# Shaping a nanobody against acylphosphatase

The target is acylphosphatase from the Parcubacteria group: MKTRLECVISGKVQGVFFRDFIQERAFELGLTGLVSNRHDGTVSFIAEGEKPQLEKLLVAAQAGPARAEVTNIDMQWLEPIGEFFTFSVVAGRE

The starting nanobody, numbered sequentially along its chain: QVQLVESGGGLVQAEGSLRLSCLVSGDISLFLMMGWYRQAPGKQREFVARITSDGRTLYADSVRGRFTISKDNSKKTLYLQMGSLQPEDTAVYYCRLNSLGNYWGQGTQVTVSS

Every structure and every effect on binding described here is computed rather than measured.

## The strand contacts and nearby loops

What happens if the binder takes Leu30 to Ile, Arg96 to Lys and Asn102 to Ser together?

Prediction: The mutant ranks far worse than the start, which remains the working design. In the binder's CDR3, Arg96 originally forms a salt bridge with target Asp74, and Asn102 hydrogen-bonds to the backbone of target Met75. Lysine keeps the charge and serine stays polar, but their geometry may not suit these strand residues. The mutant has no reliable pose to test that idea.

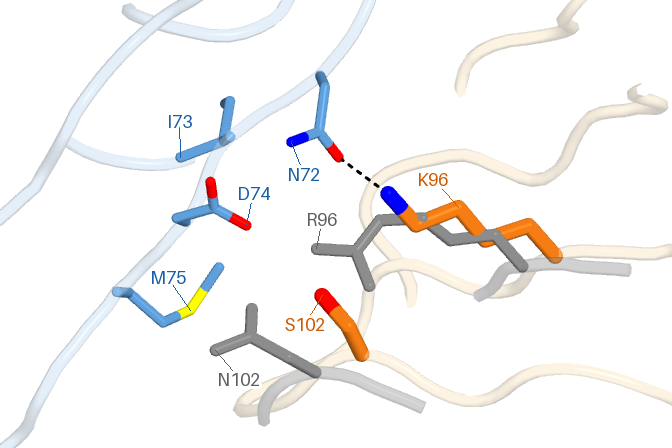
Arg96 to Lys and Asn102 to Ser, with old side chains in gray, new ones in orange and target Asn72 through Met75 in blue. Throughout, dashed lines are the polar contacts of just the one model drawn; only those that persist from model to model count as bonds in the text.

How does the binder fare with Met33 to Phe, Thr52 to Ser, Ser53 to Tyr and Asn102 to Gln?

Prediction: It scores far below the working design, and its placement is uncertain. Binder Met33 lies against target Thr71, Asn72 and Ile73, where a rigid ring may fit less easily than a flexible chain, though any of the changes could be responsible.

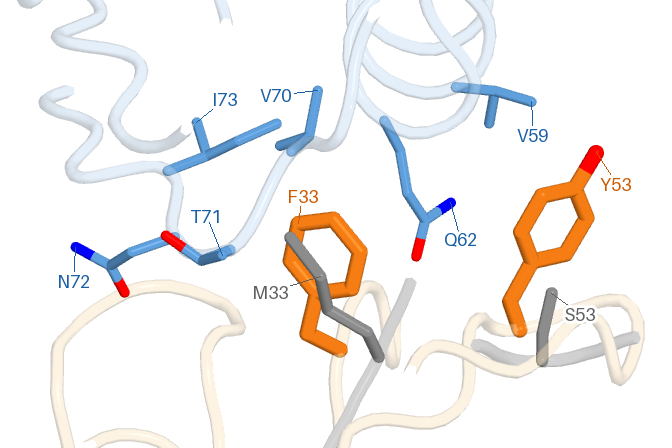
Met33 to Phe and Ser53 to Tyr, shown with target Val59, Gln62 and Val70 through Ile73.

## Around the target helix

What does Leu100 to Phe do on its own in CDR3?

Prediction: The modelled interface deteriorates, so leucine stays. The ring keeps the packing against target Glu55 and adds target Leu58, while the backbone hydrogen bond to target Trp77 persists. However, binder Leu30 loses target Glu55 and Val59, and binder Leu32 loses target Leu58. A local gain seems to cost CDR1 some of its hold on the helix.

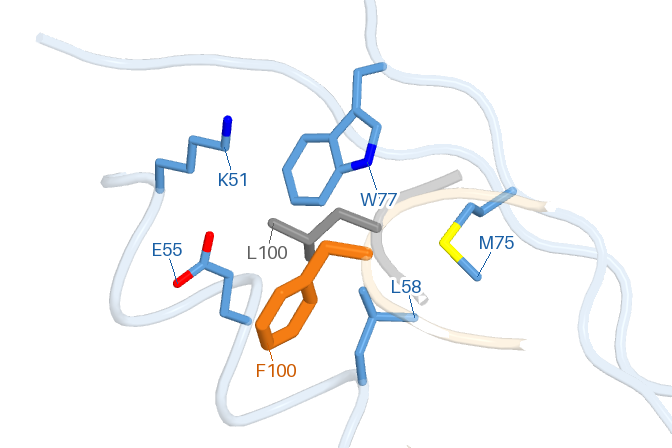
Leu100 to Phe among target Glu55, Leu58, Met75 and Trp77.

And if Ser29 to Arg is the only change in CDR1?

Prediction: This mutant ranks better and becomes the working design. Serine has no lasting contact with the target, whereas the long, positive arginine reaches target Glu55 to form a salt bridge. That pairing apparently outweighs both the nearby positive charge of target Lys51 and the loss of binder Leu30's packing against Glu55.

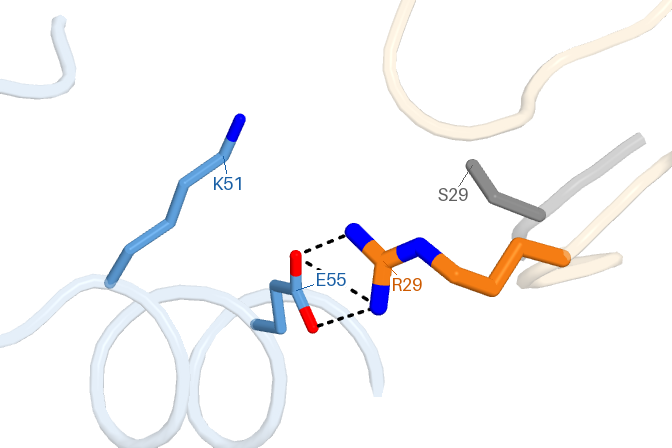
Ser29 to Arg beside target Lys51 and Glu55.

## CDR3 and its neighbouring loops

Where do Thr52 to Ser, Asn98 to Pro, Gly101 to Ser and Asn102 to Asp take the binder?

Prediction: It is expected to be a much weaker binder, and no dependable pose emerges. Binder Asn98 hydrogen-bonds to the backbone of target Ile73, which a proline side chain cannot do. The new aspartate could also be repelled by target Asp74, but neither explanation is tested separately.

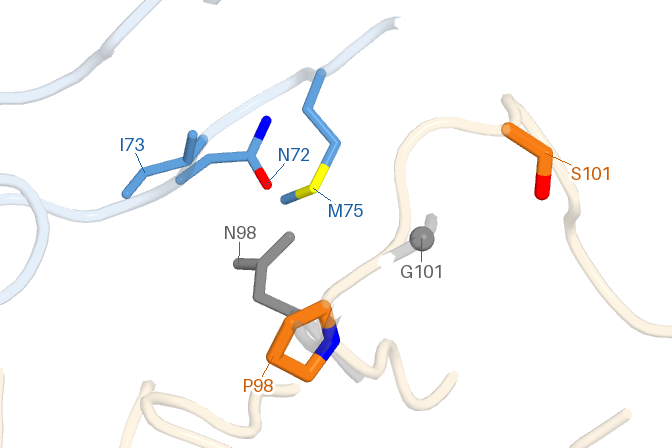
Asn98 to Pro and Gly101 to Ser, overlaid on the working design's pose with target Asn72, Ile73 and Met75.

What comes of combining Leu32 to Met, Met33 to Leu, Ser53 to Gly and Leu100 to Phe in the binder?

Prediction: The modelled interface improves, and all four changes enter the working design. Binder Met32 keeps the contacts with target Leu58, Val59 and Gln62. Binder Leu33 keeps target Asn72 and trades Thr71 and Ile73 for Gln62, while binder Gly53 makes no stable contact. Binder Phe100 now rests against target Glu55 and Val59, and binder Arg29 is no longer close to target Lys51.

Since Phe100 ranks worse alone, either its new neighbours accommodate the ring or their benefits exceed its cost. The credit belongs to the set.

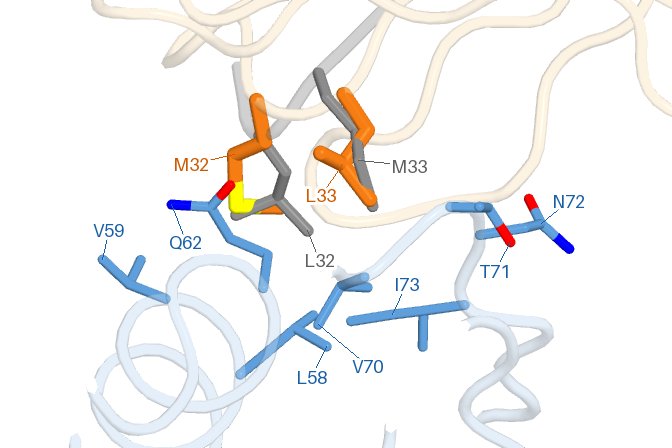
Met33 to Leu and Leu32 to Met, with target Leu58, Val59, Gln62 and Val70 through Ile73.

## Polar contacts along the helix, strand and loop

How does the binder respond to Arg29 to Tyr?

Prediction: It ranks far worse and cannot be placed with confidence. Tyrosine lacks the charge for a salt bridge with target Glu55. That is probably only part of the reason, because the starting design docks with an uncharged serine here. The ring's bulk may matter too.

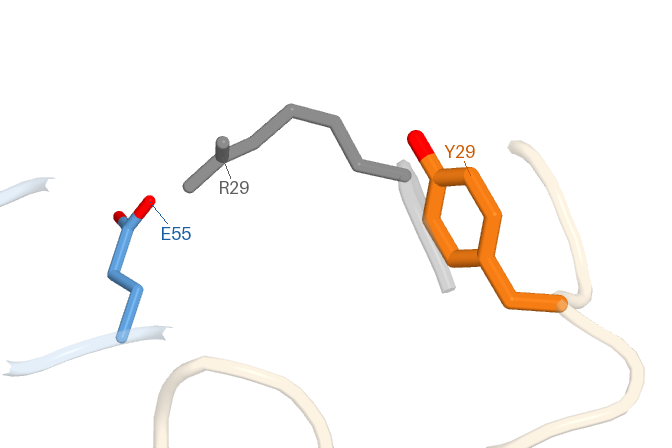
Arg29 to Tyr, overlaid on the working design's pose beside target Glu55.

What about Asn98 to Leu, alone in CDR3?

Prediction: Predicted binding is sharply reduced, with no trustworthy pose. Leucine is close to asparagine in size, but its side chain cannot hydrogen-bond to the backbone of target Ile73. This isolated change suggests that the polar amide matters, perhaps because a covered backbone group needs a partner.

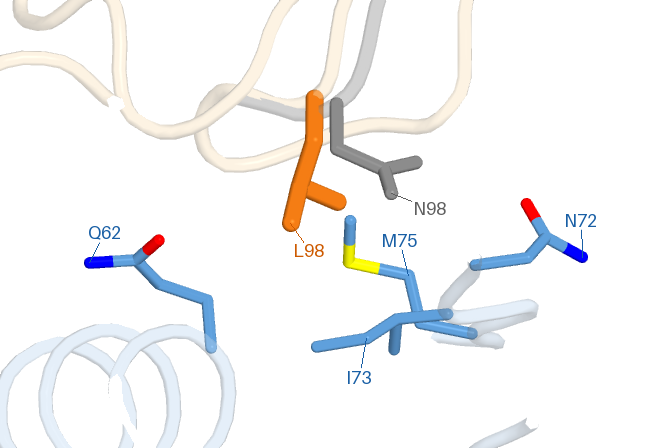
Asn98 to Leu near target Gln62, Asn72, Ile73 and Met75.

Suppose the binder carries Met32 to Ser, Arg50 to Leu, Leu58 to Lys and Phe100 to Ile: what follows?

Prediction: The mutant scores far below the working design and has no clear docking position. Leucine cannot reproduce binder Arg50's hydrogen bond to the backbone of target Val70, and serine offers the helix little packing surface. If the new lysine is attracted to target Glu69, that does not rescue the combination.

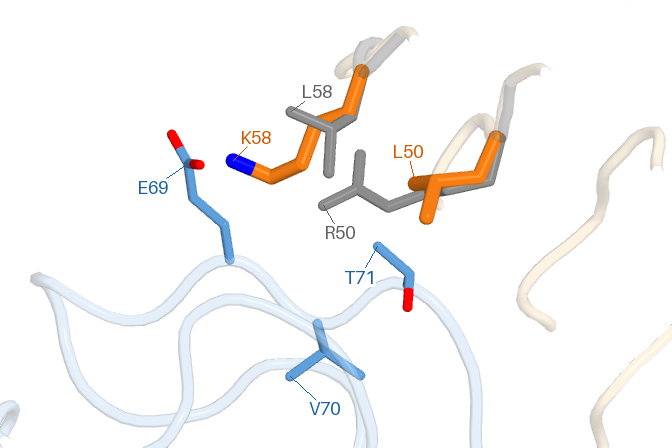
Leu58 to Lys and Arg50 to Leu, overlaid on the working design's pose with target Glu69, Val70 and Thr71.

What is the effect of Arg50 to Lys, Leu58 to Glu, Arg96 to Met and Asn102 to Leu on the binder?

Prediction: A much weaker binder is expected, and its orientation is unresolved. The changes at 96 and 102 remove polar groups that engage target Asn72 through Met75. The new glutamate would also face a like charge in target Glu69, so several causes are plausible.

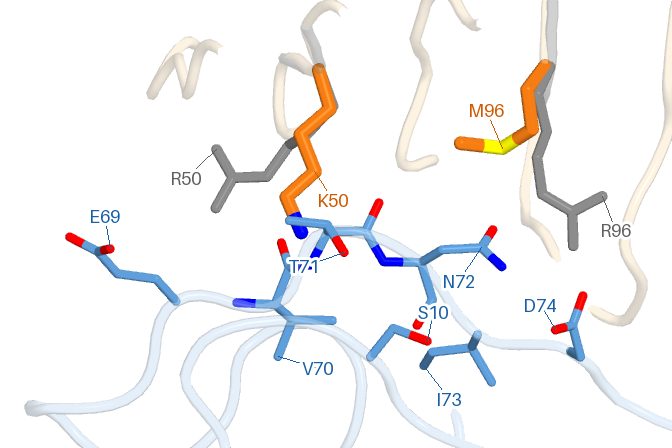
Arg50 to Lys and Arg96 to Met, overlaid on the working design's pose with target Glu69 through Asp74.

How do the binder changes Arg29 to His, Leu33 to Ile and Leu58 to Asn play out?

Prediction: Together they rank far worse, leaving the pose in doubt. Histidine is shorter than arginine and mostly neutral, so it probably gives up the salt bridge with target Glu55. Isoleucine's different branching could disturb packing against target Gln62 and Asn72, and asparagine may cover target Glu69 less well.

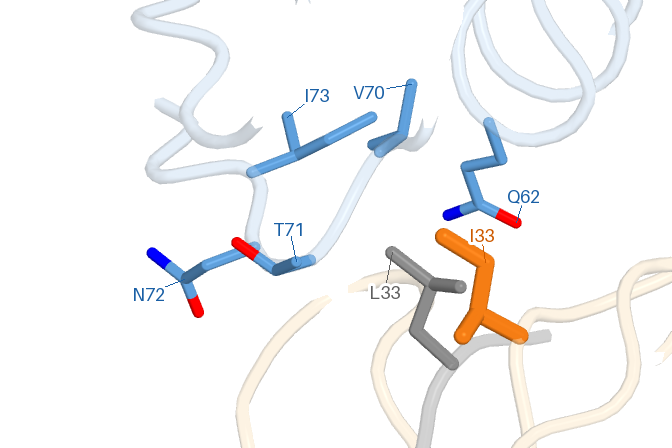
Leu33 to Ile, shown with target Gln62 and Val70 through Ile73.

What if the binder takes Arg50 to Lys, Asn98 to Arg, Phe100 to Tyr and Asn102 to Arg?

Prediction: Predicted binding is greatly reduced, and no convincing complex forms in the model. Both binder asparagines hydrogen-bond to the target backbone, at Ile73 and Met75. Arginine can donate hydrogen bonds too, but may be too long for this spacing. The other changes could also contribute.

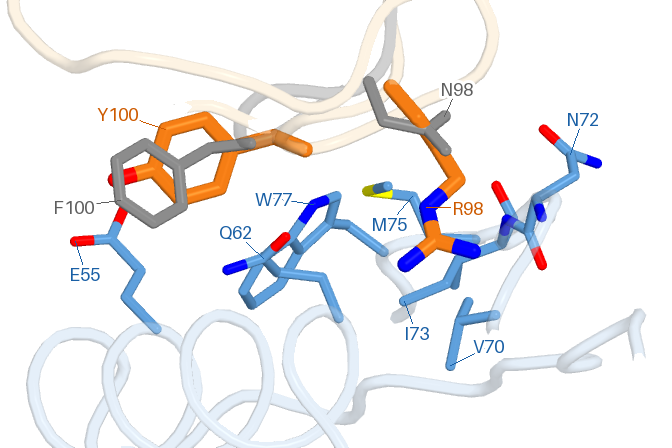
Asn98 to Arg and Phe100 to Tyr, overlaid on the working design's pose with target Glu55, Ile73, Met75 and Trp77.

## The surface formed by CDR1 and CDR3

What does Ile28 to Val do in CDR1?

Prediction: Predicted binding is essentially unchanged, and the working design keeps isoleucine. Neither side chain stays in contact with the target, which probably explains why trimming a carbon matters so little.

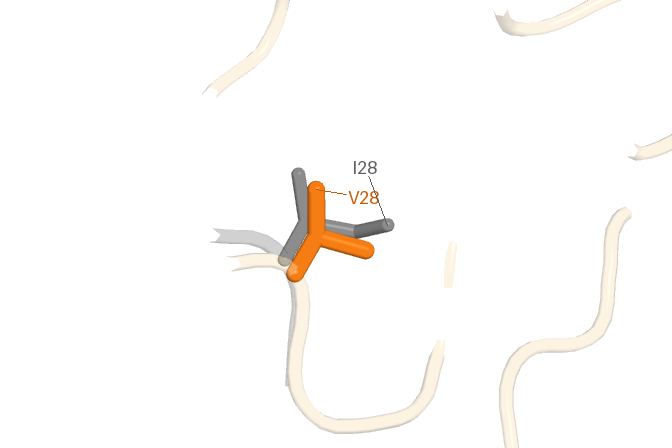
Ile28 to Val, with no target residue near enough to be drawn.

And how does Phe100 to Trp fare in CDR3?

Prediction: It scores far below the working design, without a reliable pose. Binder Phe100 fits against target Glu55 and Val59 while its backbone bonds to target Trp77. The larger tryptophan ring may be unable to fit there without pushing that backbone out of line.

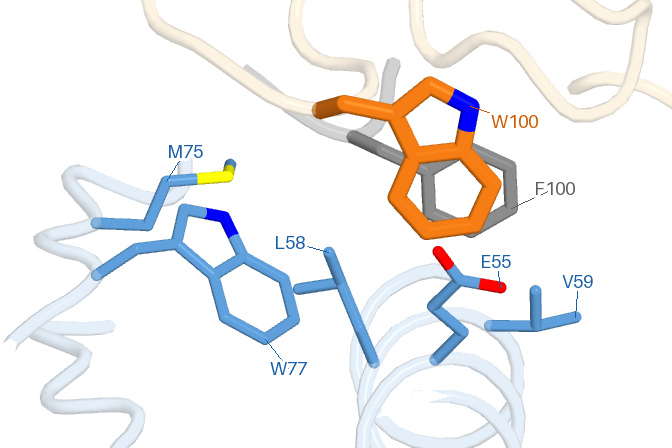
Phe100 to Trp among target Glu55, Leu58, Val59, Met75 and Trp77.

Where does a binder with Arg29 to Tyr, Leu30 to Phe, Ser99 to Leu and Phe100 to Lys stand?

Prediction: This mutant ranks far worse, and its position on the target is uncertain. The tyrosine is already very costly alone, so little can be concluded about the rest. Lysine might pair with target Glu55, but it lacks the ring's broad surface for target Val59.

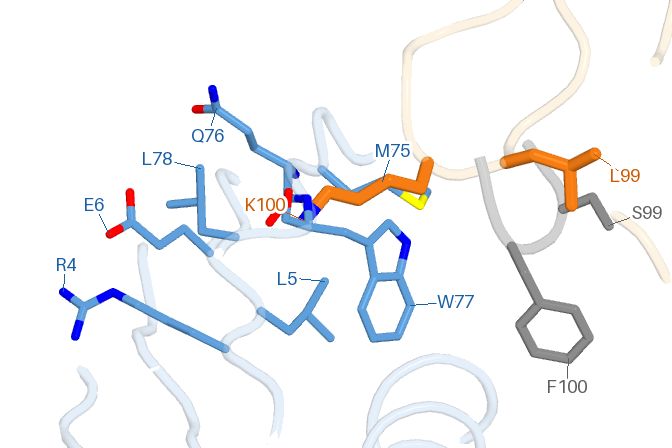
Phe100 to Lys and Ser99 to Leu, overlaid on the working design's pose with target Arg4 through Glu6 and Met75 through Leu78.

What results when the binder combines Ile28 to Val, Leu30 to Met and Asn102 to Gln?

Prediction: The mutant is expected to be a stronger binder and becomes the working design. Binder Met30 settles against target Val59, which leucine only grazes. Binder Gln102 keeps the packing and backbone hydrogen bond at target Met75 and adds packing against Asp74. Elsewhere, binder Tyr37 gains a hydrogen bond to target Asn72 as binder Arg96 loses one, and binder Met32 parts from target Leu58.

Valine alone makes little difference, so the longer reach of methionine, glutamine or both is the likelier cause. The same glutamine appears in an earlier mutant that ranks far worse, a reminder that a poor combination does not condemn each member.

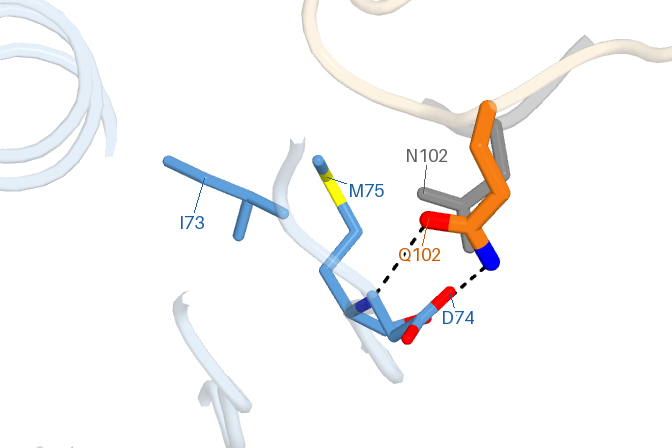
Asn102 to Gln beside target Ile73, Asp74 and Met75.

How does CDR3 respond to Arg96 to Thr, Ser99 to Ala and Gly101 to Asn?

Prediction: The modelled interface deteriorates severely, and the changes are dropped. Binder Thr96 loses arginine's packing against target Asn72, its hydrogen bond to the Ile73 backbone and its salt bridge with Asp74. Binder Tyr37 loses its bond to target Asn72, and binder Gln102 switches its hydrogen bond from the target's Met75 backbone to Asn72. A new backbone hydrogen bond from binder Ala99 to target Gln62 does not compensate. Losing arginine is the likeliest cause, although it is not isolated.

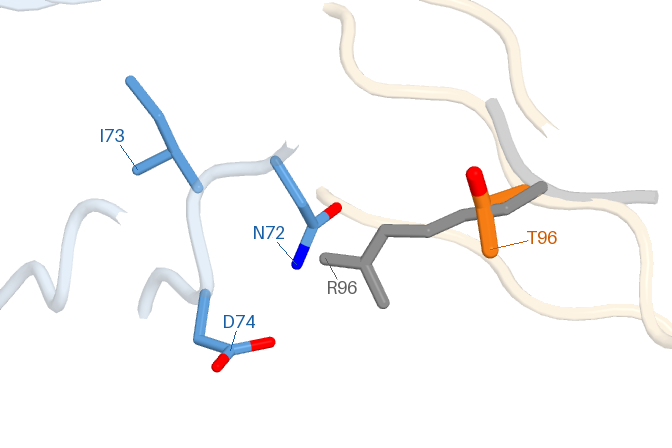
Arg96 to Thr beside target Asn72, Ile73 and Asp74.

## The whole interface

The best design carries Ile28 to Val, Ser29 to Arg, Leu30 to Met, Leu32 to Met, Met33 to Leu, Ser53 to Gly, Leu100 to Phe and Asn102 to Gln. It ranks far better than the start, and its interface is predicted with confidence.

Its sequence: QVQLVESGGGLVQAEGSLRLSCLVSGDVRMFMLMGWYRQAPGKQREFVARITGDGRTLYADSVRGRFTISKDNSKKTLYLQMGSLQPEDTAVYYCRLNSFGQYWGQGTQVTVSS

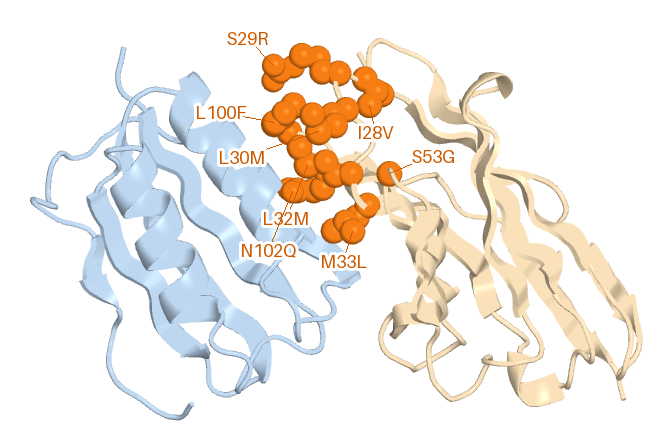
The final complex, with the target in pale blue, the binder in pale orange and side chains that differ from the start as orange spheres.

Along the target's strand, the predictions favor polar side chains of suitable reach. Binder Arg96 pairs with target Asp74, and the amides of binder Asn98 and Gln102 bond to the target backbone at Ile73 and Met75. Nearby, binder Tyr37, Phe47, Arg50 and Leu58 meet target Asn72, Thr71, Val70 and Glu69 respectively, though none of these four is tested alone.

At the helix, they favor arginine at binder position 29 for target Glu55, with hydrophobic packing from binder Met30, Met32, Leu33 and Phe100 across target Glu55, Val59 and Gln62. Those packing residues are supported only in combination.

The clearest things to avoid in the binder are tyrosine at 29, leucine at 98 and tryptophan at 100, each of which sharply reduces predicted binding by itself. Every mutant that replaces binder Arg50 or Arg96 also ranks far worse, always alongside other changes, so the predictions favor keeping both.